# Antibody design against PTS sugar transporter subunit IIA

This site on the PTS sugar transporter subunit IIA from a Spirochaetaceae bacterium poses a problem of mixed chemistry. Arginines and glutamates lie close together, next to a polar loop, phenylalanines and a partly hydrophobic helix. An antibody has to cover the nonpolar surfaces without leaving buried charges or hydrogen-bonding groups unpaired.

The target sequence, possibly one domain of the protein, is: MHQGFFAPGSVVWDLAGRNKYEAIRDTIHGTTTFRSIPGLDLQEFTREVIAREEEQSTGFGRGIAIAHGRTPQVPTSEIALGVSRGGIDFQAFDGRPVHLLFVVASHPDRQIDYLRILSSLATLARSELFRQDLLACLCPEEVERKVSSAFNGVLQRSYAL

The starting antibody Fv is: VH: EVQLQESGPSLVKPSQTLSLTCSVTGDSISSKLLNWIRKFPGNKLEYMGYIRKSGSTYYNPSLESRISITRDTSKNQYYLQLNSVTTEDTATYFCARRLGPFVLAYWGQGTTLTVSS VL: QAVVTQESALTTSPGETVTLTCRSSTGALILLVLFNWVQEKPDHLFTGLIGGMGNRFPGVPARFSGSLIGDKAALTITGAQTEDEAIYFCALDLDDIFVFGGGTKLTVL

Modelled complex:
């Protein structure tokens, strides 16, 4: 059985009224994805992700941000999703608000795994229909199911190449 | 809006230190990454390194022992030093700015340096 | 170390569609998100064209598009114009450093 990403508890829904730094913090602290990792210092990880966001916005358009932090405190890469139906100003590349904030933790020695995850997220998130489908969801469990199914499908295809 | 201009000497002797300045207009450099790239004769590009908002740097390993990138946020300027130059360092040097993630959008006009005795 | 490979030269005519390709030793899906396309016109005039998700830089004409074709990143010019004659570099963004291809000289006759 291939256990994929976006297990139950991996989505924060909704990030209403948050600025980009609060959204990053809420997504990290509000998901079991990061809270359940033994030995992960959530405050330190949050500071690292925010520091990278301050150096260069991760809002690269189409309502998407992919914030990232490297830490040896994760054994494998981890992904959580924060959803904002109203949108958050990330000073994104295209000037549009971010509705889907992905937060990725990766081990410094696993660069190729991180790049594959990033590419798969970007491939999935380019679909306007998929983004609209997620934003039409009525609860975080529905979001988790849909993003889990879609992302793990894209990721599996990336290994076949 | 954002403009980048490189300046410095056009000729440096072998074993000397190259010093270049990148002047940025149109925004503050304290909030953005600034990259240095050079183009060799024969159209090969080499990424040299960057400096972060925090002032920390990352250098291409091939240059790590010789390169220094610094900044002065009060002047909106970035500086490149390359020690112990040889004729192999003859190139056109550019500073460049990312517009966002995975986008290297703004380039300076470049300044050509010849290393010759 | 990643190696980025491009065609050395291509020739097209005004109005034609031309596709430039870029391959990396690191794999096909990684290529689209990580590749930038930049244009060099005479006297070192570099401008960014396409970002990693195929996003055009503001002000870049709609005839330029980025895509994935098989295991290669692709820059397509739909309806090439004489002003598109230039050298086109792809750049692989490895988060901390860029790796450039050797550039493709596009001639528009």
């Amino acid at each position: 059985m291939h256990q994929g990403f976006f297990a139950p508890g991996s989505v924060v829904w909704d990030l209403a009224g948050r600025n980009k730094y609060e959204a990053i913090r809420d997504t990290i602290h509000g998901t079991t994805t990061f809270r359940s990792i033994p030995g992960l210092d959530l405050q330190e990880f949050t500071r690292e992700v925010i520091a990278r966001e301050e150096e260069q916005s991760t809002g690269f358009g189409r309502g998407i941000a992919i914030a990232h932090g490297r830490t040896p405190q994760v054994p494998t890469s981890e992904i959580a999703l924060g959803v904002s139906r109203g949108g958050i100003d990330f000073q994104a590349f295209d000037g549009r608000p971010v509705h889907l904030l992905f937060v990725v933790a990766s081990h410094p020695d696993r660069q190729i795994d991180y790049l594959r995850i990033l590419s798969s997220l970007a491939t999935l998130a380019r679909s306007e229909l998929f983004r609209q489908d997620l934003l039409a969801c009525l609860c975080p469990e529905e979001v988790e199911r849909k993003v889990s199914s879609a992302f793990n499908g894209v990721l599996q295809r990336s290994y076949a190449l | 809006e954002v403009q980048l201009q490189e300046s410095g000497p056009s000729l440096v002797k072998p074993s000397q230190t190259l010093s270049l300045t990148c002047s940025v207009t149109g925004d503050s450099i304290s909030s953005k990454l600034l990259n240095w790239i050079r183009k060799f004769p024969g159209n090969k590009l080499e990424y040299m390194g960057y400096i972060r908002k925090s002032g920390s740097t990352y250098y291409n390993p091939s240059l790590e022992s010789r390169i220094s990138i610094t900044r002065d946020t009060s002047k909106n300027q970035y500086y490149l030093q390359l020690n112990s130059v040889t004729t192999e360092d003859t190139a056109t040097y550019f500073c460049a700015r990312r517009l966002g993630p995975f986008v290297l959008a703004y380039w300076g006009q470049g300044t050509t340096l010849t290393v010759s005795s | 170390q990643a190696v980025v490979t491009q065609e050395s030269a291509l020739t097209t005519s005004p109005g034609e569609t031309v596709t430039l390709t870029c391959r990396s030793s690191t794999g096909a899906l990684i290529l689209l998100v990580l590749f930038n396309w930049v244009q060099e016109k005479p006297d070192h005039l570099f401008t960014g064209l396409i970002g990693g998700m195929g996003n055009r830089f503001p002000g870049v004409p709609a005839r330029f598009s980025g895509s994935l074709i098989g295991d290669k990143a692709a820059l397509t010019i739909t309806g090439a114009q004489t002003e598109d004659e230039a050298i086109y570099f792809c750049a692989l963004d490895l988060d901390d450093i860029f790796v450039f291809g050797g550039g493709t000289k596009l001639t528009v006759l």

All structures and binding outcomes here are computed, not measured. Numbering is sequential along each chain and follows no antibody scheme. Antibody residues are marked heavy or light, and each trial modifies the current lead, initially the starting Fv.

## CDR-H3 and the arginine patch

Trial 1 makes the change heavy L99D in CDR-H3, where the leucine rests against target F93. It is predicted to impair binding. The variant cannot be placed reliably on the target, but a carboxylate is plausibly costly to strip of water beside an aromatic ring.

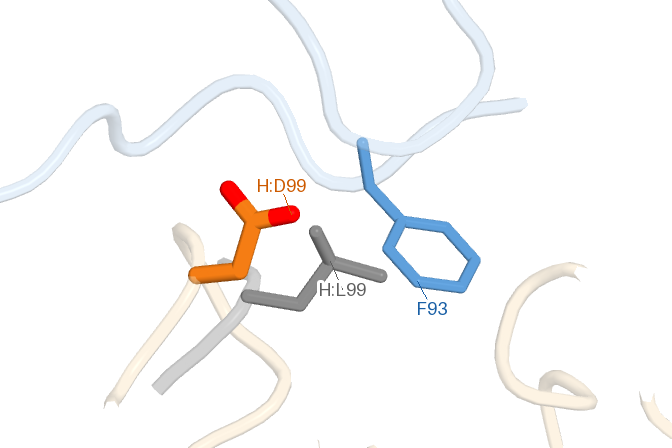
Heavy L99D is overlaid on the earlier design's pose beside target F93, with the old side chain gray, the new one orange and the target blue. In every panel, a dashed line is a polar contact in that particular model; only those that persist from model to model count as bonds in the text.

Trial 2, light D96E, lengthens a CDR-L3 acid that forms a salt bridge with target R70. Predicted binding is about the same, and the change is not kept. The glutamate pairs with target R52 instead, while light L29 reaches target R116. One salt bridge seems to substitute for the other.

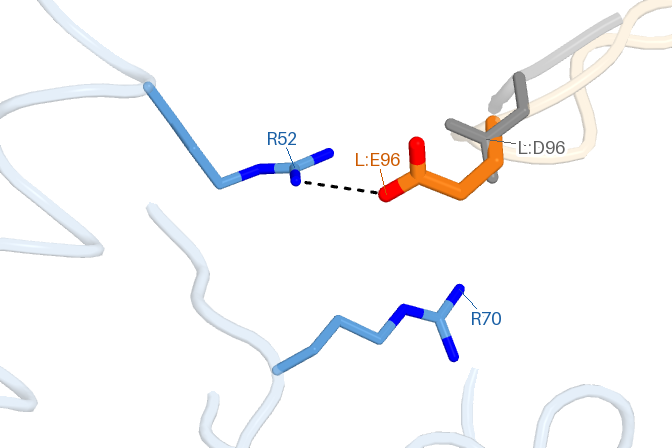
Light D96E is shown with target R52 and R70.

In trial 3, heavy P101S replaces the CDR-H3 proline lying along target T58, G59 and F60. The variant is predicted to bind far more weakly, and it has no dependable pose. Proline probably both stiffens its own loop and offers a compact nonpolar surface, which serine cannot do.

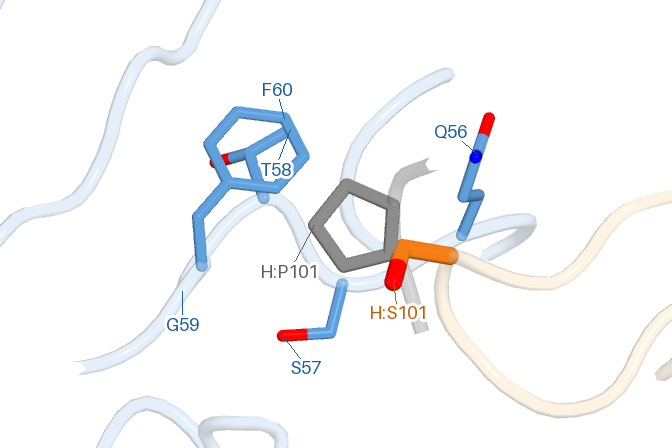
Heavy P101S is shown against the target loop from Q56 to F60.

Trial 4, heavy L99Y, puts an aromatic ring in place of the leucine touching target F93. By the score it is roughly level with the current lead, so leucine stays. Tyrosine keeps the contact, and light D96 switches from target R70 to target R52. The ring appears tolerated in this design.

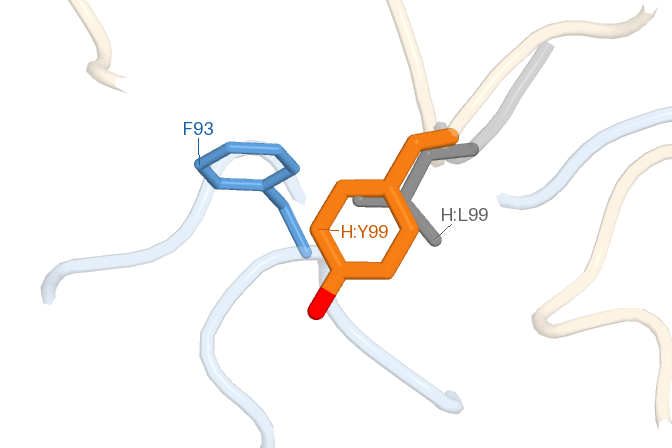
Heavy L99Y is shown beside target F93.

## CDR-H2 and the charged helix

Trial 5 introduces heavy R52W. The original arginine lies against target E55, but also near the like charge of target R52. The change is computed to be strongly unfavorable, and no reliable pose emerges. Any relief from repulsion may be outweighed by tryptophan's bulk or by losing a positive charge near the target's glutamates.

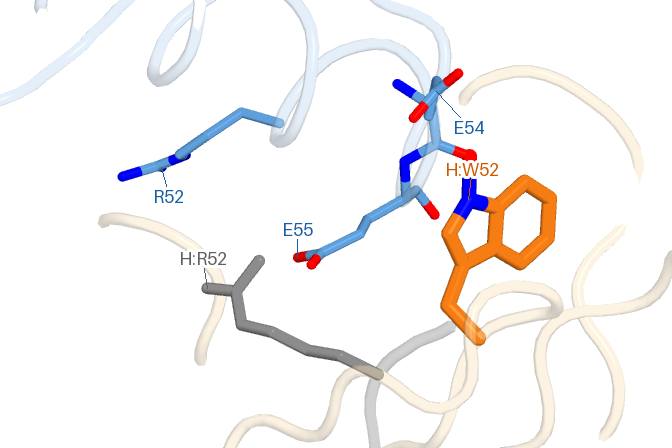
Heavy R52W is shown with target R52, E54 and E55.

Trial 6 combines heavy R52Y with heavy K53H, replacing the same arginine and a lysine that only grazes target E54 and E55. The pair is inferior by the score, and its placement is uncertain. The two effects cannot be separated, though both CDR-H2 trials fit a preference for flexible, positive side chains.

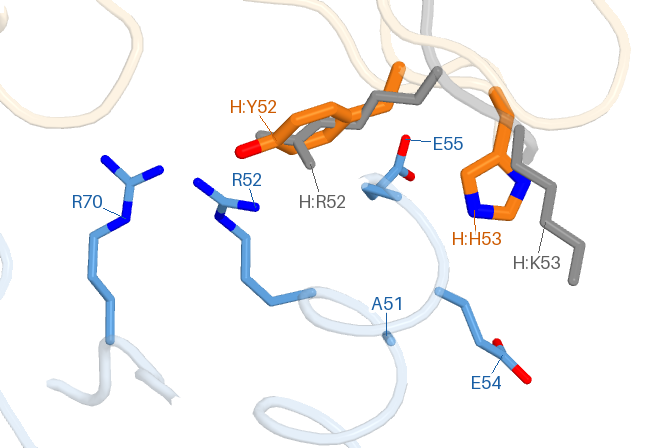
Heavy R52Y and K53H are shown near target R52, E54, E55 and R70.

## The light-chain rim

Trial 7, light L29G, removes a CDR-L1 side chain that has no persistent contact with the target. It is predicted to improve binding, and the variant becomes the current lead. Glycine makes no lasting contact either, so contacts do not explain the gain. Extra room or backbone freedom may help the loop settle.

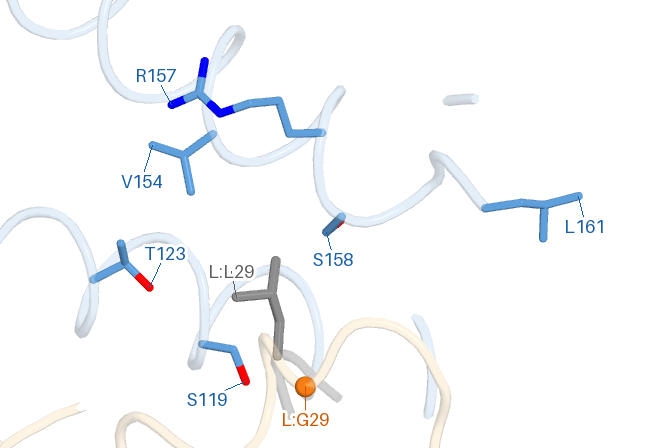
Light L29G is shown near target S119, T123 and S158.

Trial 8, light G54A, adds a methyl group to a CDR-L2 glycine that brushes target R126. This variant is predicted to bind more weakly and is dropped. Alanine only skims target R62 and R126. Heavy R52 gains a salt bridge to target E55, but heavy P101 loses target T58 and light P58 loses target F93, suggesting that the methyl shifts the fit.

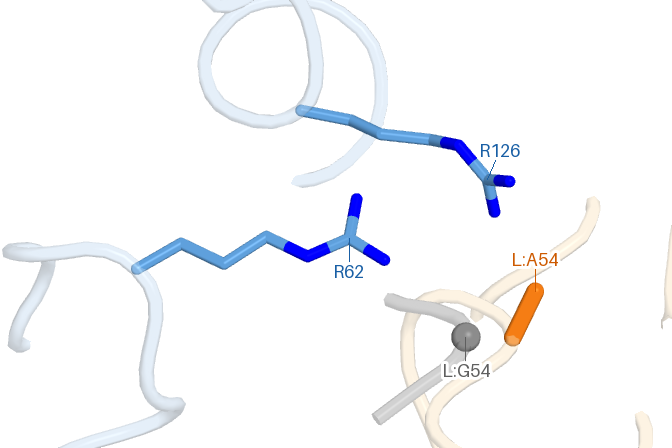
Light G54A is shown with target R62 and R126.

## The F93 patch and the flanking loops

In trial 9, heavy V103M lengthens a CDR-H3 side chain that touches target F93. The change is computed to be favorable and is carried forward. Methionine keeps that contact, heavy S30 gains a backbone hydrogen bond with target S57, and heavy S31 and heavy R98 engage target Q56. Light N55 loses its bond to the target F60 backbone, and light P58 leaves target F93. The flexible, unbranched methionine may let the heavy chain sit closer to the polar loop.

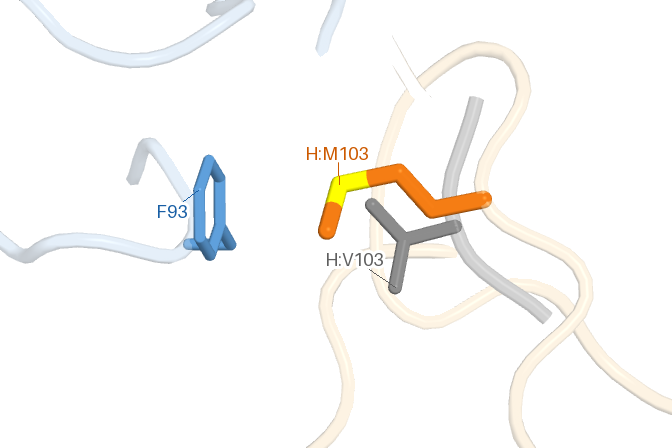
Heavy V103M is shown beside target F93.

Trial 10, light L94I, moves the branch point of a CDR-L3 leucine packed against target L115. It is predicted to impair binding. Isoleucine gives up that packing and hardly reaches target Q111. Heavy K53 gains contact with target E55, but CDR-H1 loses contacts along target E55 to S57. Since the two side chains are isomers, shape is the likely cause.

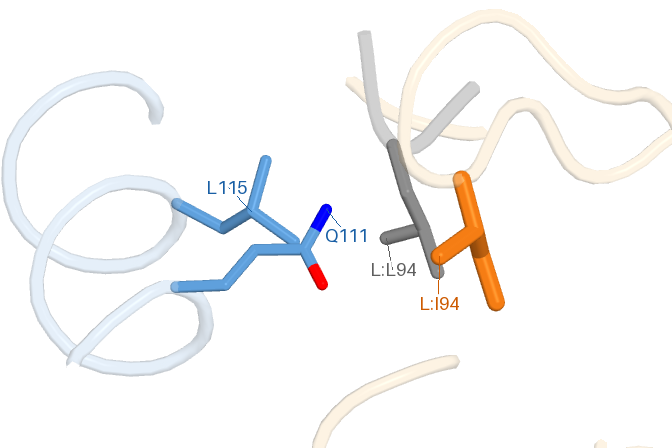
Light L94I is shown with target Q111 and L115.

Trial 11, heavy S30A, takes the hydroxyl from a CDR-H1 serine whose backbone bonds to that of target S57. The prediction is essentially unchanged, and serine is retained. Alanine has no stable contact, and the bond from heavy R98 to target Q56 also disappears, so these bonds probably contribute little.

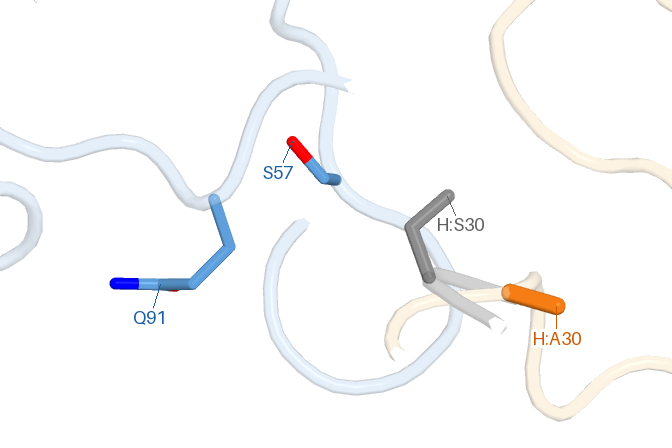
Heavy S30A is shown near target S57 and Q91.

Trial 12 makes light N55G in CDR-L2, where asparagine hydrogen-bonds to target R62 and leans on target F93. The result is far inferior by the score. Glycine holds neither contact, and heavy S30 and S31 lose their contacts with the polar loop, although light I30 reaches target S158. A side chain here probably helps seat both chains.

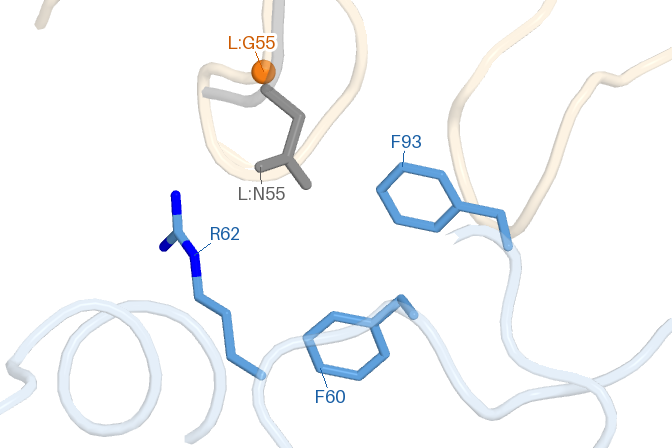
Light N55G is shown with target F60, R62 and F93.

Trial 13 applies heavy L99Y to the current lead, whose leucine still meets target F93. This time the variant is predicted to bind far more weakly. Tyrosine keeps the contact, heavy G100 bonds to target Q56 and light D96 pairs with target R52. However, heavy P101 loses target T58 and G59, and heavy S30 loses target S57. The background differs from trial 4 by light L29G and heavy V103M. Tyrosine and methionine may crowd each other around target F93, displacing the proline.

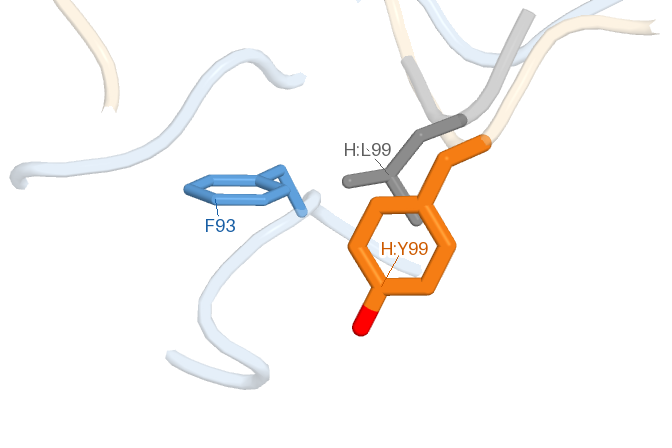
Heavy L99Y is shown next to target F93.

## The helical face and the charged cluster

Trial 14 pairs light V33I, at a CDR-L1 valine touching target A122, with light D95E, at a CDR-L3 aspartate bridging target R52 and R70. The variant is predicted to bind more tightly and becomes the current lead. Isoleucine lies against target S119, while glutamate keeps both salt bridges and adds a hydrogen bond to target H68. Light I30 gains target R116 and S119, and heavy K32 bonds to the target E54 backbone. Hydrogen bonds from heavy R98 to target Q56 and from light M53 to target R126 are lost. Longer reach may help at either position, but neither change is tested alone.

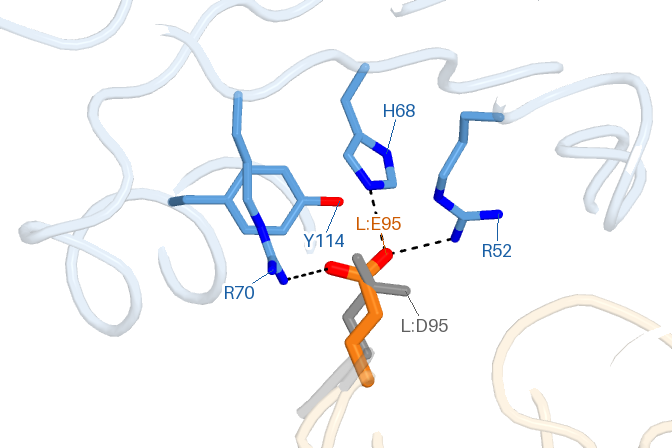
Light D95E is shown with target R52, H68, R70 and Y114.

Trial 15 combines heavy K32R and light N55D. The CDR-H1 lysine bonds to the backbone of target E54 and E55, and the asparagine touches target F93. Together the changes are computed to be about neutral, and neither is kept. Arginine packs against target E55 and retains that backbone bond, but not the one to target E54. Aspartate trades target F93 for a salt bridge with target R62. Contacts appear elsewhere with target Q56, R62 and Q91, while light I30 loses target S119. Gains and losses may cancel.

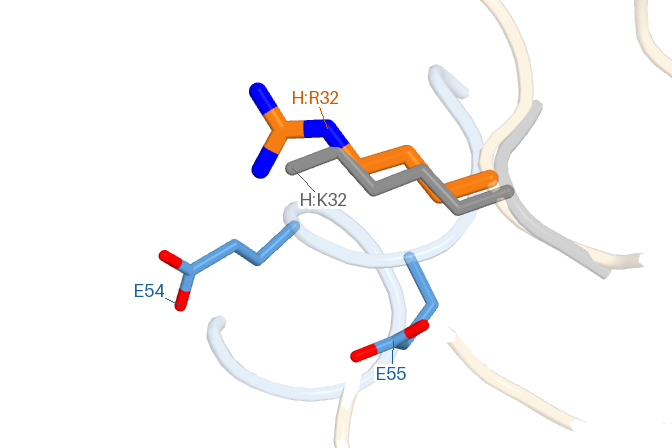
Heavy K32R is shown with target E54 and E55.

## The whole interface

The best design comes from trial 14 and carries heavy V103M with light L29G, V33I and D95E. It is predicted to bind far more tightly than the starting Fv, with a confidently modelled interface.

Its sequence is: VH: EVQLQESGPSLVKPSQTLSLTCSVTGDSISSKLLNWIRKFPGNKLEYMGYIRKSGSTYYNPSLESRISITRDTSKNQYYLQLNSVTTEDTATYFCARRLGPFMLAYWGQGTTLTVSS VL: QAVVTQESALTTSPGETVTLTCRSSTGAGILLILFNWVQEKPDHLFTGLIGGMGNRFPGVPARFSGSLIGDKAALTITGAQTEDEAIYFCALDLEDIFVFGGGTKLTVL

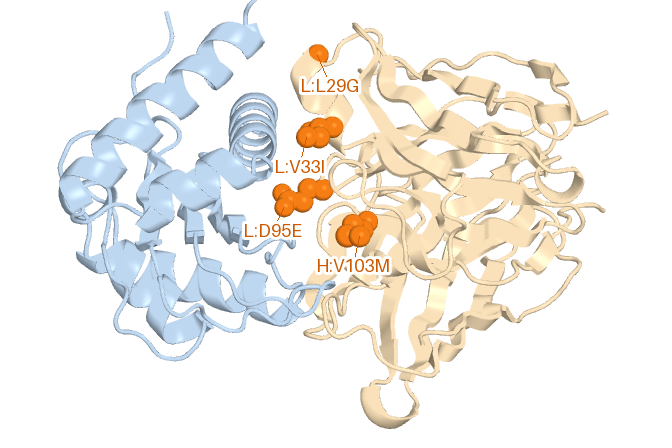
The final complex is shown with the target pale blue, the antibody pale orange and the side chains that differ from the start as orange spheres.

The predictions favor a nonpolar CDR-H3, with proline at heavy 101 along target T58 to F60, and leucine at heavy 99 and methionine at heavy 103 against target F93. Heavy F102, light I30 and light M53 cover the helical face in the model, though no trial varies them. Around this core, the favored pattern is acids at light 95 and 96 facing target R52 and R70, basic residues at heavy 52 and perhaps 53 near target E55, and leucine at light 94 on target L115. Glycine is preferred at light 29 and 54, and a polar side chain at light 55. Light I33 and E95 are supported only as a pair.

The predictions argue against an acid at heavy 99, or tyrosine there alongside heavy M103 and light G29. They also disfavor aromatics at heavy 52, serine at heavy 101, isoleucine at light 94, added bulk at light 54 and removal of the side chain at light 55.